# Redesigning a minibinder against a thioesterase-like protein

The target is the fluoroacetyl-CoA-specific thioesterase-like domain-containing protein from Corynebacterium.

Target sequence: MTLNLAENGPIKIGDTFTFEYVVPDNKAVPDLYPESELFSAMPRVFATGFFVGLIEWACMEHLKDSISDDNTISLGVGIDISHDAPATEGATLEVKVEVVGVGKRSVEWKVIVTAGDTVQGAGTHKRALISRQQFVSHANNLASQFGANELKESSK

Starting binder sequence: NEAIARVIDKLLRAYEDGSIESILEVLDELDDNPGLSEEDYFEEIDQYDPKFREFARDFIRTYRASQ

Predicted starting complex, target first:
Amino acid sequence: MTLNLAENGPIKIGDTFTFEYVVPDNKAVPDLYPESELFSAMPRVFATGFFVGLIEWACMEHLKDSISDDNTISLGVGIDISHDAPATEGATLEVKVEVVGVGKRSVEWKVIVTAGDTVQGAGTHKRALISRQQFVSHANNLASQFGANELKESSK
Amino acid sequence: NEAIARVIDKLLRAYEDGSIESILEVLDELDDNPGLSEEDYFEEIDQYDPKFREFARDFIRTYRASQ
Repeated sequence: MTLNLAENGPIKIGDTFTFEYVVPDNKAVPDLYPESELFSAMPRVFATGFFVGLIEWACMEHLKDSISDDNTISLGVGIDISHDAPATEGATLEVKVEVVGVGKRSVEWKVIVTAGDTVQGAGTHKRALISRQQFVSHANNLASQFGANELKESSK
Repeated sequence: NEAIARVIDKLLRAYEDGSIESILEVLDELDDNPGLSEEDYFEEIDQYDPKFREFARDFIRTYRASQ
């Protein structure tokens, strides 16, 4: 079926979604790349890489509530954020996202993350929607070009 | 056919840069031309070099299978 979020879609500019997350003990900077001596030597604050992933997750939860097609996946295709304050294990983060753009196959959100009164970060995130099969095929075509391993996807 | 040419131009771009944006543009163009068959595209695609031909045929087959 043809996907067109810009026409009669369930997602509207101005829609908001709020997501809470308590920082666990396994999302610190050293946990990003344990093989890196530089990362392993860092204090155990919530890593910017996982902070980006948290923003992705909040936007994915918003999409899940609005898109019910199991064969449609979303891909992070843009991220432009600041990570402005540290957080340690046990901090409760609030991710607020607001739809600022809706394309035929894409959504863009404005994002702010807070811990209590402290702004942790802010910016924008964009996700593209595509069939799982089309994306896996594309990834495998590129893997063949790079000499990398193909994705193992069950057709069952 | 102008529709077939547009699809192939977008497939060439996607083949060259591998970007998600280029892939989405191909999908948009295919969606805009539901009356064209795989054979309609393949007749023109088969005039291109073997590597592009393999990419483009696989893309269109995957698209059709997911419809």

Every structure and every binding outcome described here comes from a structure prediction model, not from a measurement.

## 1. F59G and S66R

The first step makes two changes in helix 4 of the binder, F59G and S66R. The double variant's engagement with the target likely fades. In the parent, here the starting design, Phe59 lies against the target's Gln134 and its backbone hydrogen-bonds to the same residue, while Ser66 only brushes the target's Ser131 and Gln133. With both changes in place, the model no longer settles on a reliable placement for the binder, so there are no new contacts to interpret. Glycine removes the whole aromatic side chain and tends to loosen a helix, which may be part of the reason, but the pair was not separated. The parent stays as it was.

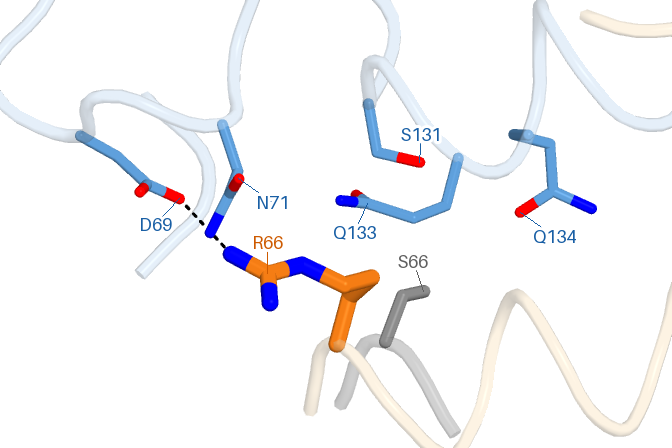
Close-up of S66R, with the old side chain in gray, the new one in orange and the target's Asp69, Asn71, Ser131, Gln133 and Gln134 in blue. The close-ups each come from a single predicted structure, whose polar contacts are dashed; the text goes by what most predictions agree on, which may be fewer bonds.

## 2. D28Q and Y63A

This step pairs D28Q in helix 2 with Y63A in helix 4. With both installed, the association of this binder with the target seems to deteriorate. Asp28 forms salt bridges with the target's Lys104 and Arg105. Gln28 still touches Lys104 and hydrogen-bonds to Arg105, but it carries no charge. Nearby, Leu27 loses its contact with Arg105 and Asp32 its salt bridge with Lys104. At position 63, the backbone hydrogen bond to the target's Gln134 survives the loss of the tyrosine ring. The missing negative charge opposite two basic residues is a plausible cause, though Y63A cannot be cleared on this evidence. The parent is kept.

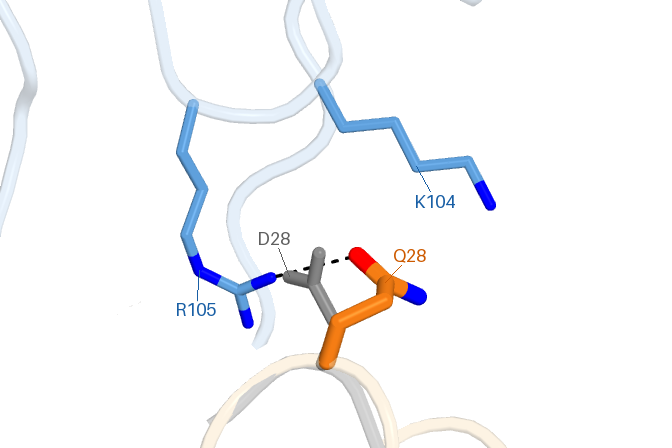
Close-up of D28Q, with the target's Lys104 and Arg105 drawn.

## 3. S66E

Here a single change, S66E, is made near the end of helix 4. With the parent as the baseline, it is predicted to keep affinity for the target about level. Ser66 makes only marginal contact with the target's Ser131 and Gln133. Glu66 hydrogen-bonds to Ser131, and its backbone pairs with the backbone of the target's Met1. Elsewhere, Asp28 gives up its close contact with Lys104. The new polar contacts may be offset by that loss, but the contacts alone do not settle it. The change is not carried forward.

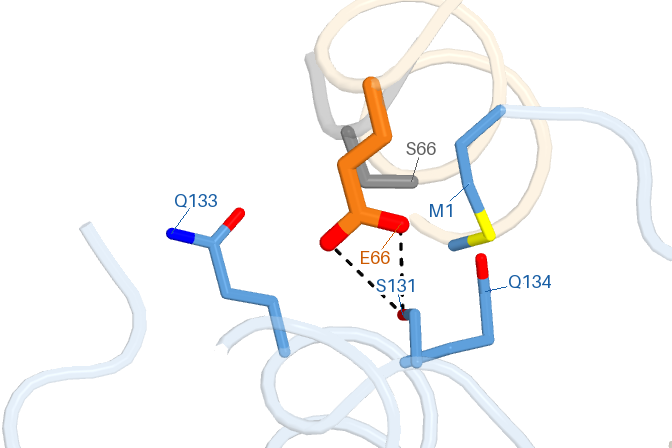
Close-up of S66E, with the target's Met1, Ser131, Gln133 and Gln134 drawn.

## 4. D58E

D58E lengthens an acidic side chain in helix 4 by one carbon. When introduced into this binder, it is predicted to have no real effect on binding to the target. Asp58 hydrogen-bonds to the target's Ser137, whereas Glu58 merely grazes that serine. The charge is the same, and the lost hydrogen bond seems to contribute little here. The parent remains Asp58.

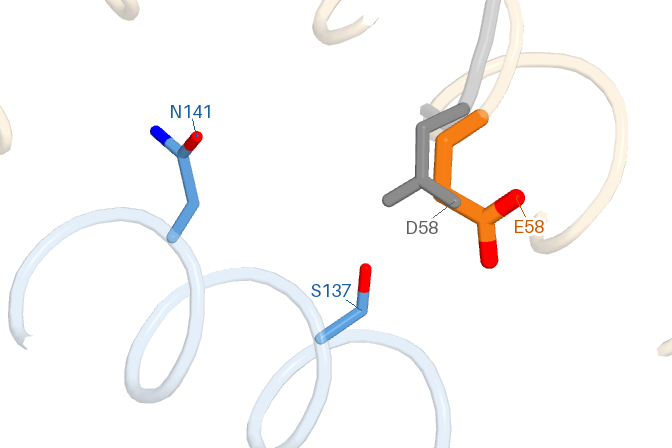
Close-up of D58E, with the target's Ser137 and Asn141 drawn.

## 5. L24M

L24M swaps one nonpolar side chain for another in the middle of helix 2. Against the target, the variant is predicted to perform on par with the parent. Leu24 rests against the target's Arg105 and Ile130; Met24 keeps both and also reaches Ala128. Since both side chains are nonpolar and similar in size, a level result is unsurprising. Leu24 stays in the parent.

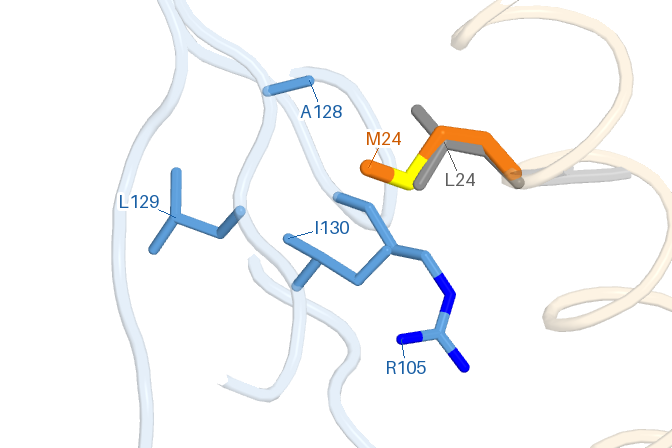
Close-up of L24M, with the target's Arg105, Ala128, Leu129 and Ile130 drawn.

## 6. Q67L

Q67L changes the binder's last residue, in the loop after helix 4. With it installed, the binder will, by prediction, prove an equivalent one. Both Gln67 and Leu67 skim the target's Met1 and Thr2 without settling firmly on either. With so little contact at stake, polarity at this position probably matters little in this design. The parent keeps Gln67.

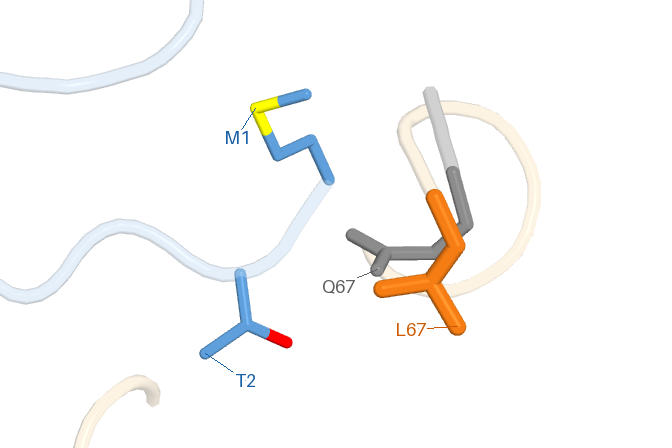
Close-up of Q67L, with the target's Met1 and Thr2 drawn.

## 7. L24M and D31N

L24M returns, now joined by D31N, also in helix 2. The double variant's engagement with the target likely fades, and by a large margin. In the parent, Asp31 touches the target's Thr2 and forms a salt bridge with Arg105. With both changes made, the model finds no dependable placement, so neither new side chain can be assigned contacts. L24M alone was level in step 5, which points suspicion at D31N or at the combination. Asparagine is close to aspartate in size but uncharged, so it cannot form the salt bridge. The parent is unchanged.

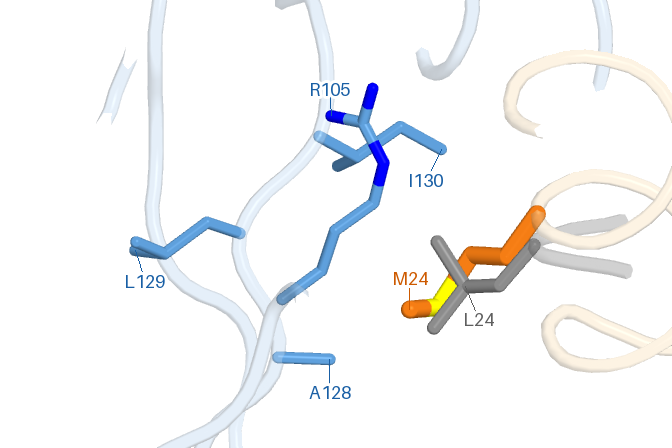
Close-up of L24M, with the target's Arg105, Ala128, Leu129 and Ile130 drawn.

## 8. F55Y and T62I

Two changes in helix 4 come together, F55Y and T62I. With them, the association of this binder with the target seems to improve. Phe55 sits at the edge of the target's Asn141. Tyr55 lies against both His138 and Asn141 and hydrogen-bonds to His138. Ile62 touches the same Gln133 and Gln134 as Thr62 did, with a larger, nonpolar side chain.

The surroundings shift too. Tyr15 gains contact with Asn141 and a backbone hydrogen bond to Gln145, and Ile23 reaches Ile130, while Leu24 leaves Ile130, Asp28 loses its close contact with Lys104, and Asp32 loses its salt bridge there. The added tyrosine hydroxyl, a polar group facing a histidine, is a reasonable contributor, but the two changes are not told apart. Both are carried forward in the new parent.

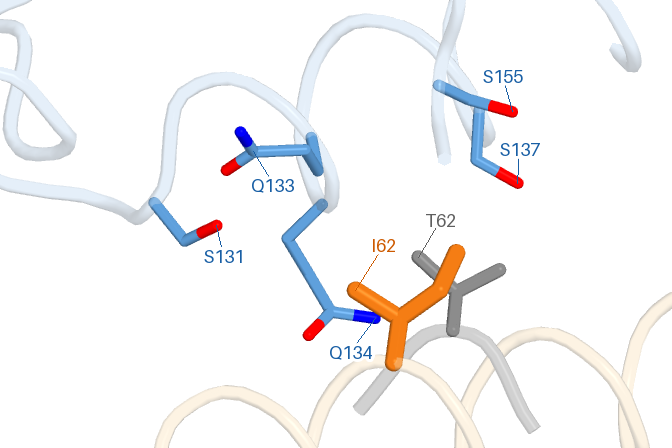
Close-up of T62I, with the target's Ser131, Gln133, Gln134, Ser137 and Ser155 drawn.

## 9. A14F

A14F puts a large aromatic ring in helix 1. With the new parent as the baseline, it is predicted to lower affinity for the target. Ala14 lies at the fringe of the target's His138, and Phe14 makes full contact with it. In exchange, neighboring Tyr15 loses both its contact with Asn141 and its backbone hydrogen bond to Gln145. Leu24 trades Arg105 for Ala128, and Asp32 regains its salt bridge with Lys104. The bulk of the ring probably disturbs more than its own contact repays. Ala14 stays.

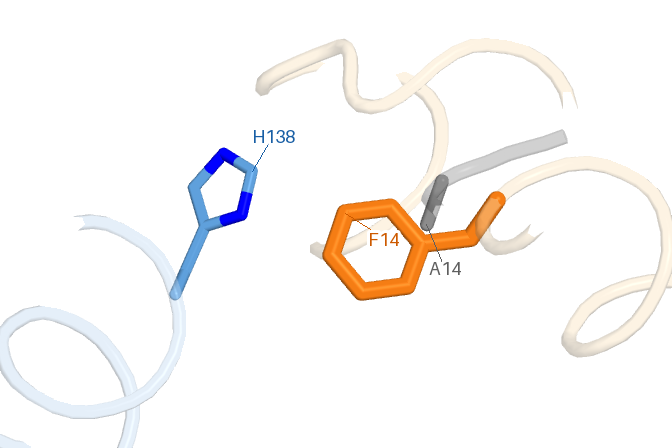
Close-up of A14F, with the target's His138 drawn.

## 10. E16D

E16D shortens an acidic residue in helix 1. When introduced into this binder, it is predicted to have no appreciable effect on binding to the target. Neither Glu16 nor Asp16 has a lasting contact with the target, and the charge is preserved. Tyr15's backbone hydrogen bond to the target's Gln145 disappears, apparently without cost. The parent keeps Glu16.

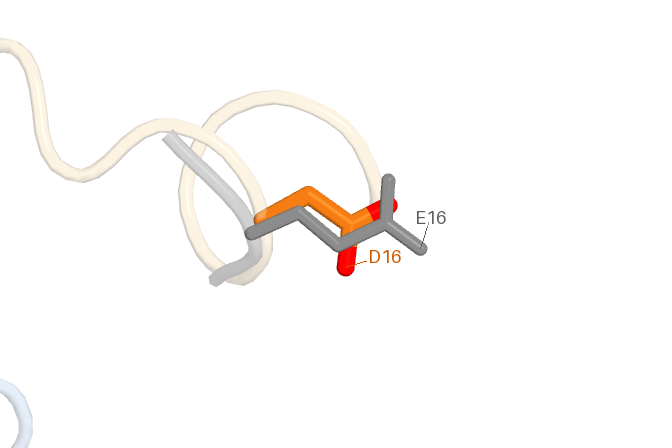
Close-up of E16D, with no target residue close enough to be drawn.

## 11. A14D and D31F

This step combines A14D in helix 1 with D31F in helix 2. Against the target, the double variant is predicted to perform far worse than the parent. Asp14 gains a hydrogen bond to the target's His138, but Tyr55 loses both its contact and its hydrogen bond with that histidine. Asp31, which in this parent touches Thr2 and Lys104 and forms salt bridges with Lys104 and Arg105, becomes a phenylalanine that touches only Lys104.

Small gains appear at Tyr15, Ile23 and Leu24. Replacing a negative charge with a neutral ring beside two basic residues is a likely part of the damage, though A14D shares the blame until tested alone. Neither change is kept.

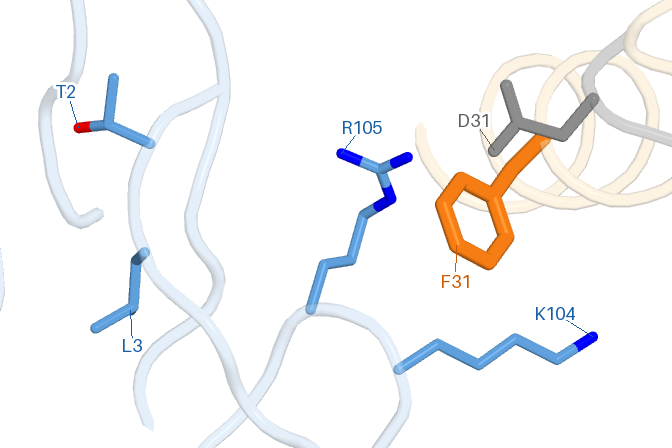
Close-up of D31F, with the target's Thr2, Leu3, Lys104 and Arg105 drawn.

## 12. S66E

S66E is tried again, now beside Tyr55 and Ile62. With it installed, the binder will, by prediction, prove a superior one. Ser66 just reaches the target's Met1 in this parent. Glu66 hydrogen-bonds to Ser131 and pairs backbone to backbone with Met1, while Leu27 loses contact with Gln134. These are the same new contacts that accompanied a level result in step 3, so they do not explain why the change helps here; the altered surroundings presumably matter. Glu66 joins the parent.

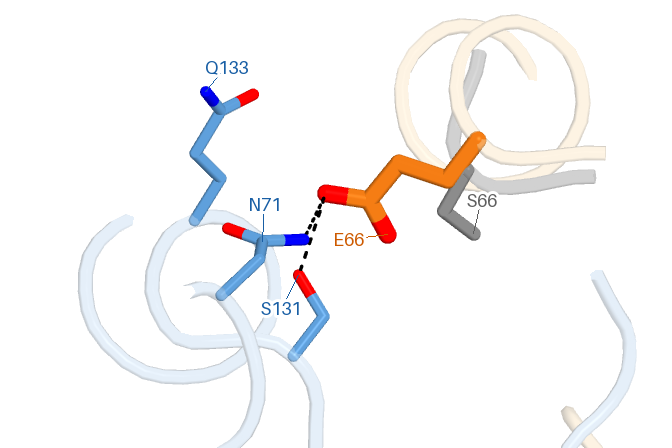
Close-up of S66E, with the target's Asn71, Ser131 and Gln133 drawn.

## 13. I23V

I23V trims a nonpolar side chain in helix 2 by one carbon. The variant's engagement with the target likely intensifies. Ile23 touches the target's Ile130 and His138; Val23 keeps only His138, while Leu27 recovers its contact with Gln134. Losing a nonpolar contact would not normally suggest a gain, so the explanation is uncertain. The smaller side chain may let its neighbors settle better. Val23 is carried forward.

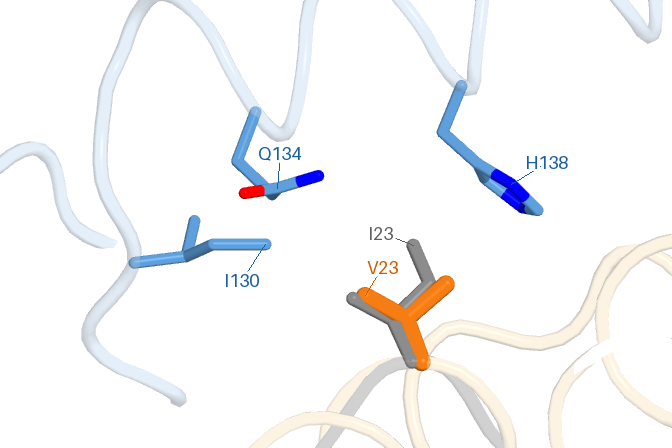
Close-up of I23V, with the target's Ile130, Gln134 and His138 drawn.

## 14. D9S

D9S replaces a charged residue in helix 1 with a small polar one. With this change, the association of the binder with the target seems to hold. Position 9 has no lasting contact with the target either way. The backbone pairing between Gln67 and the target's Met1 is lost, with no visible penalty. Asp9 remains in the parent.

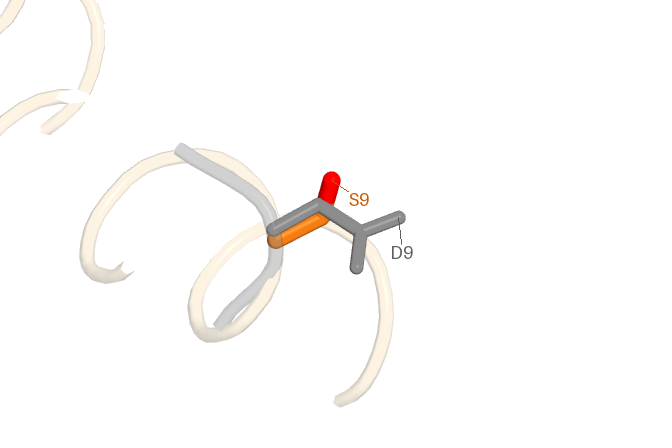
Close-up of D9S, with no target residue close enough to be drawn.

## 15. E43A

E43A removes a charged side chain from helix 3. With the parent as the baseline, it is predicted to keep affinity for the target about the same. Neither Glu43 nor Ala43 meets the target, and no other contact moves, which fits a level result. The parent keeps Glu43.

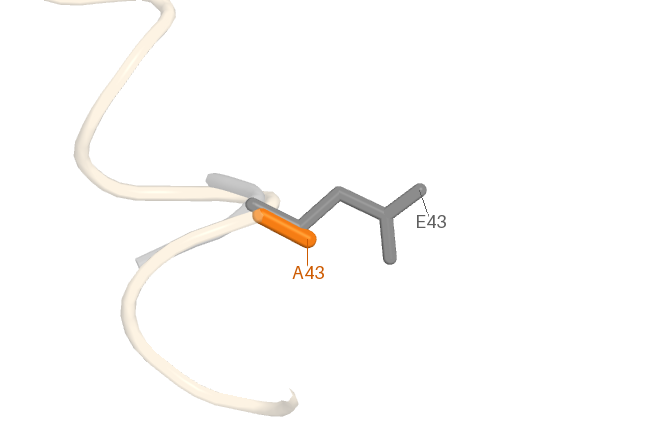
Close-up of E43A, with no target residue close enough to be drawn.

## 16. I62V

I62V shortens the helix 4 side chain introduced in step 8. When introduced into this binder, it is predicted to impair binding to the target. Val62 still touches the target's Gln133 and Gln134. Leu24 regains Ile130 and Asp58 its hydrogen bond to Ser137, while Gln67 loses its backbone pairing with Met1, a loss that cost nothing visible in step 14. The contact list therefore does not account for the decline, though valine's smaller nonpolar surface may. Ile62 stays.

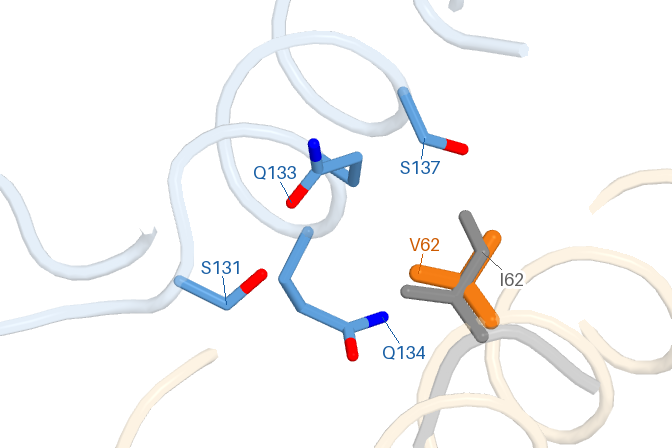
Close-up of I62V, with the target's Ser131, Gln133, Gln134 and Ser137 drawn.

## 17. A14G and I62M

The step joins A14G in helix 1 to I62M in helix 4. Against the target, the double variant is predicted to perform far worse than the parent. Gly14 stays at the margin of the target's His138, as Ala14 did, and Met62 adds Ser137 to Gln133 and Gln134. Leu24 gains Ala128 and Ile130 but loses Arg105, and Asp32 regains its salt bridge with Lys104. Meanwhile Ile20 loses Val77, and Glu66 its hydrogen bond to Asn71. Glycine's flexibility within a helix may contribute, but the two changes cannot be separated. The parent stands.

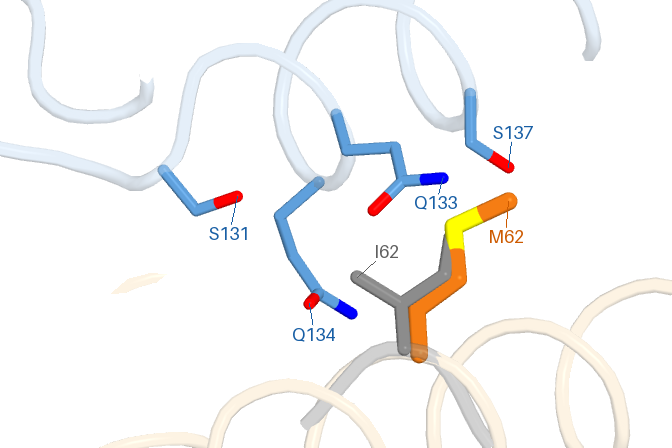
Close-up of I62M, with the target's Ser131, Gln133, Gln134 and Ser137 drawn.

## The final design

The best design is the parent from step 13, which carries F55Y, T62I, S66E and I23V. It is predicted to bind far better than the starting design.

Final binder sequence: NEAIARVIDKLLRAYEDGSIESVLEVLDELDDNPGLSEEDYFEEIDQYDPKFREYARDFIRIYRAEQ

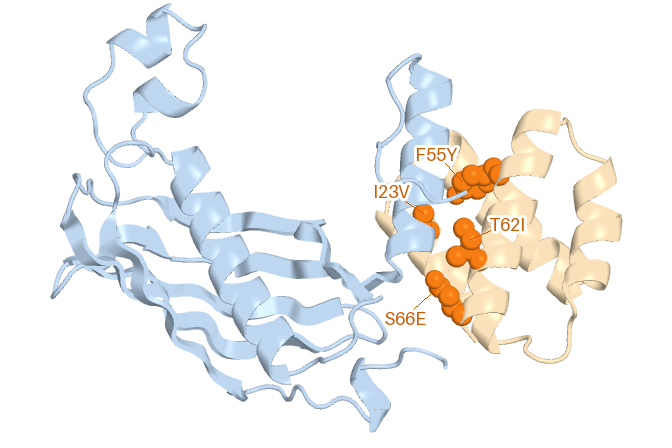
The whole final complex, with the target in pale blue, the binder in pale orange and the side chains that differ from the start shown as orange spheres.

## What this target wants from a binder

The predictions favor negative charge on helix 2, facing the target's Lys104 and Arg105. Asp28 and Asp31 supply it, and every variant that neutralized either one fared worse, though always alongside a second change. Beside them, Ile20, Leu24 and Leu27 offer nonpolar surface to Leu75, Val77, Ile130 and Phe135; methionine is tolerated at 24. At 23, valine is favored over isoleucine.

On helix 4, the predictions favor tyrosine at 55, near His138 and Asn141, together with isoleucine at 62 against Gln133 and Gln134; valine at 62 is a step down. Phe59 is best left alone, since its only replacement, made with a second change, lost the binding arrangement. Glutamate at 66 suits Asn71 and Ser131, but its benefit appeared only after 55 and 62 had changed.

Position 14 is best kept as alanine: phenylalanine hurt by itself, and aspartate and glycine each appeared in a much weaker pair. Positions 9, 16 and 43, away from the target, tolerated the changes tried, as did 58 and 67 in the starting design. Above all, avoid removing the acids that face Lys104 and Arg105, and avoid bulk at position 14.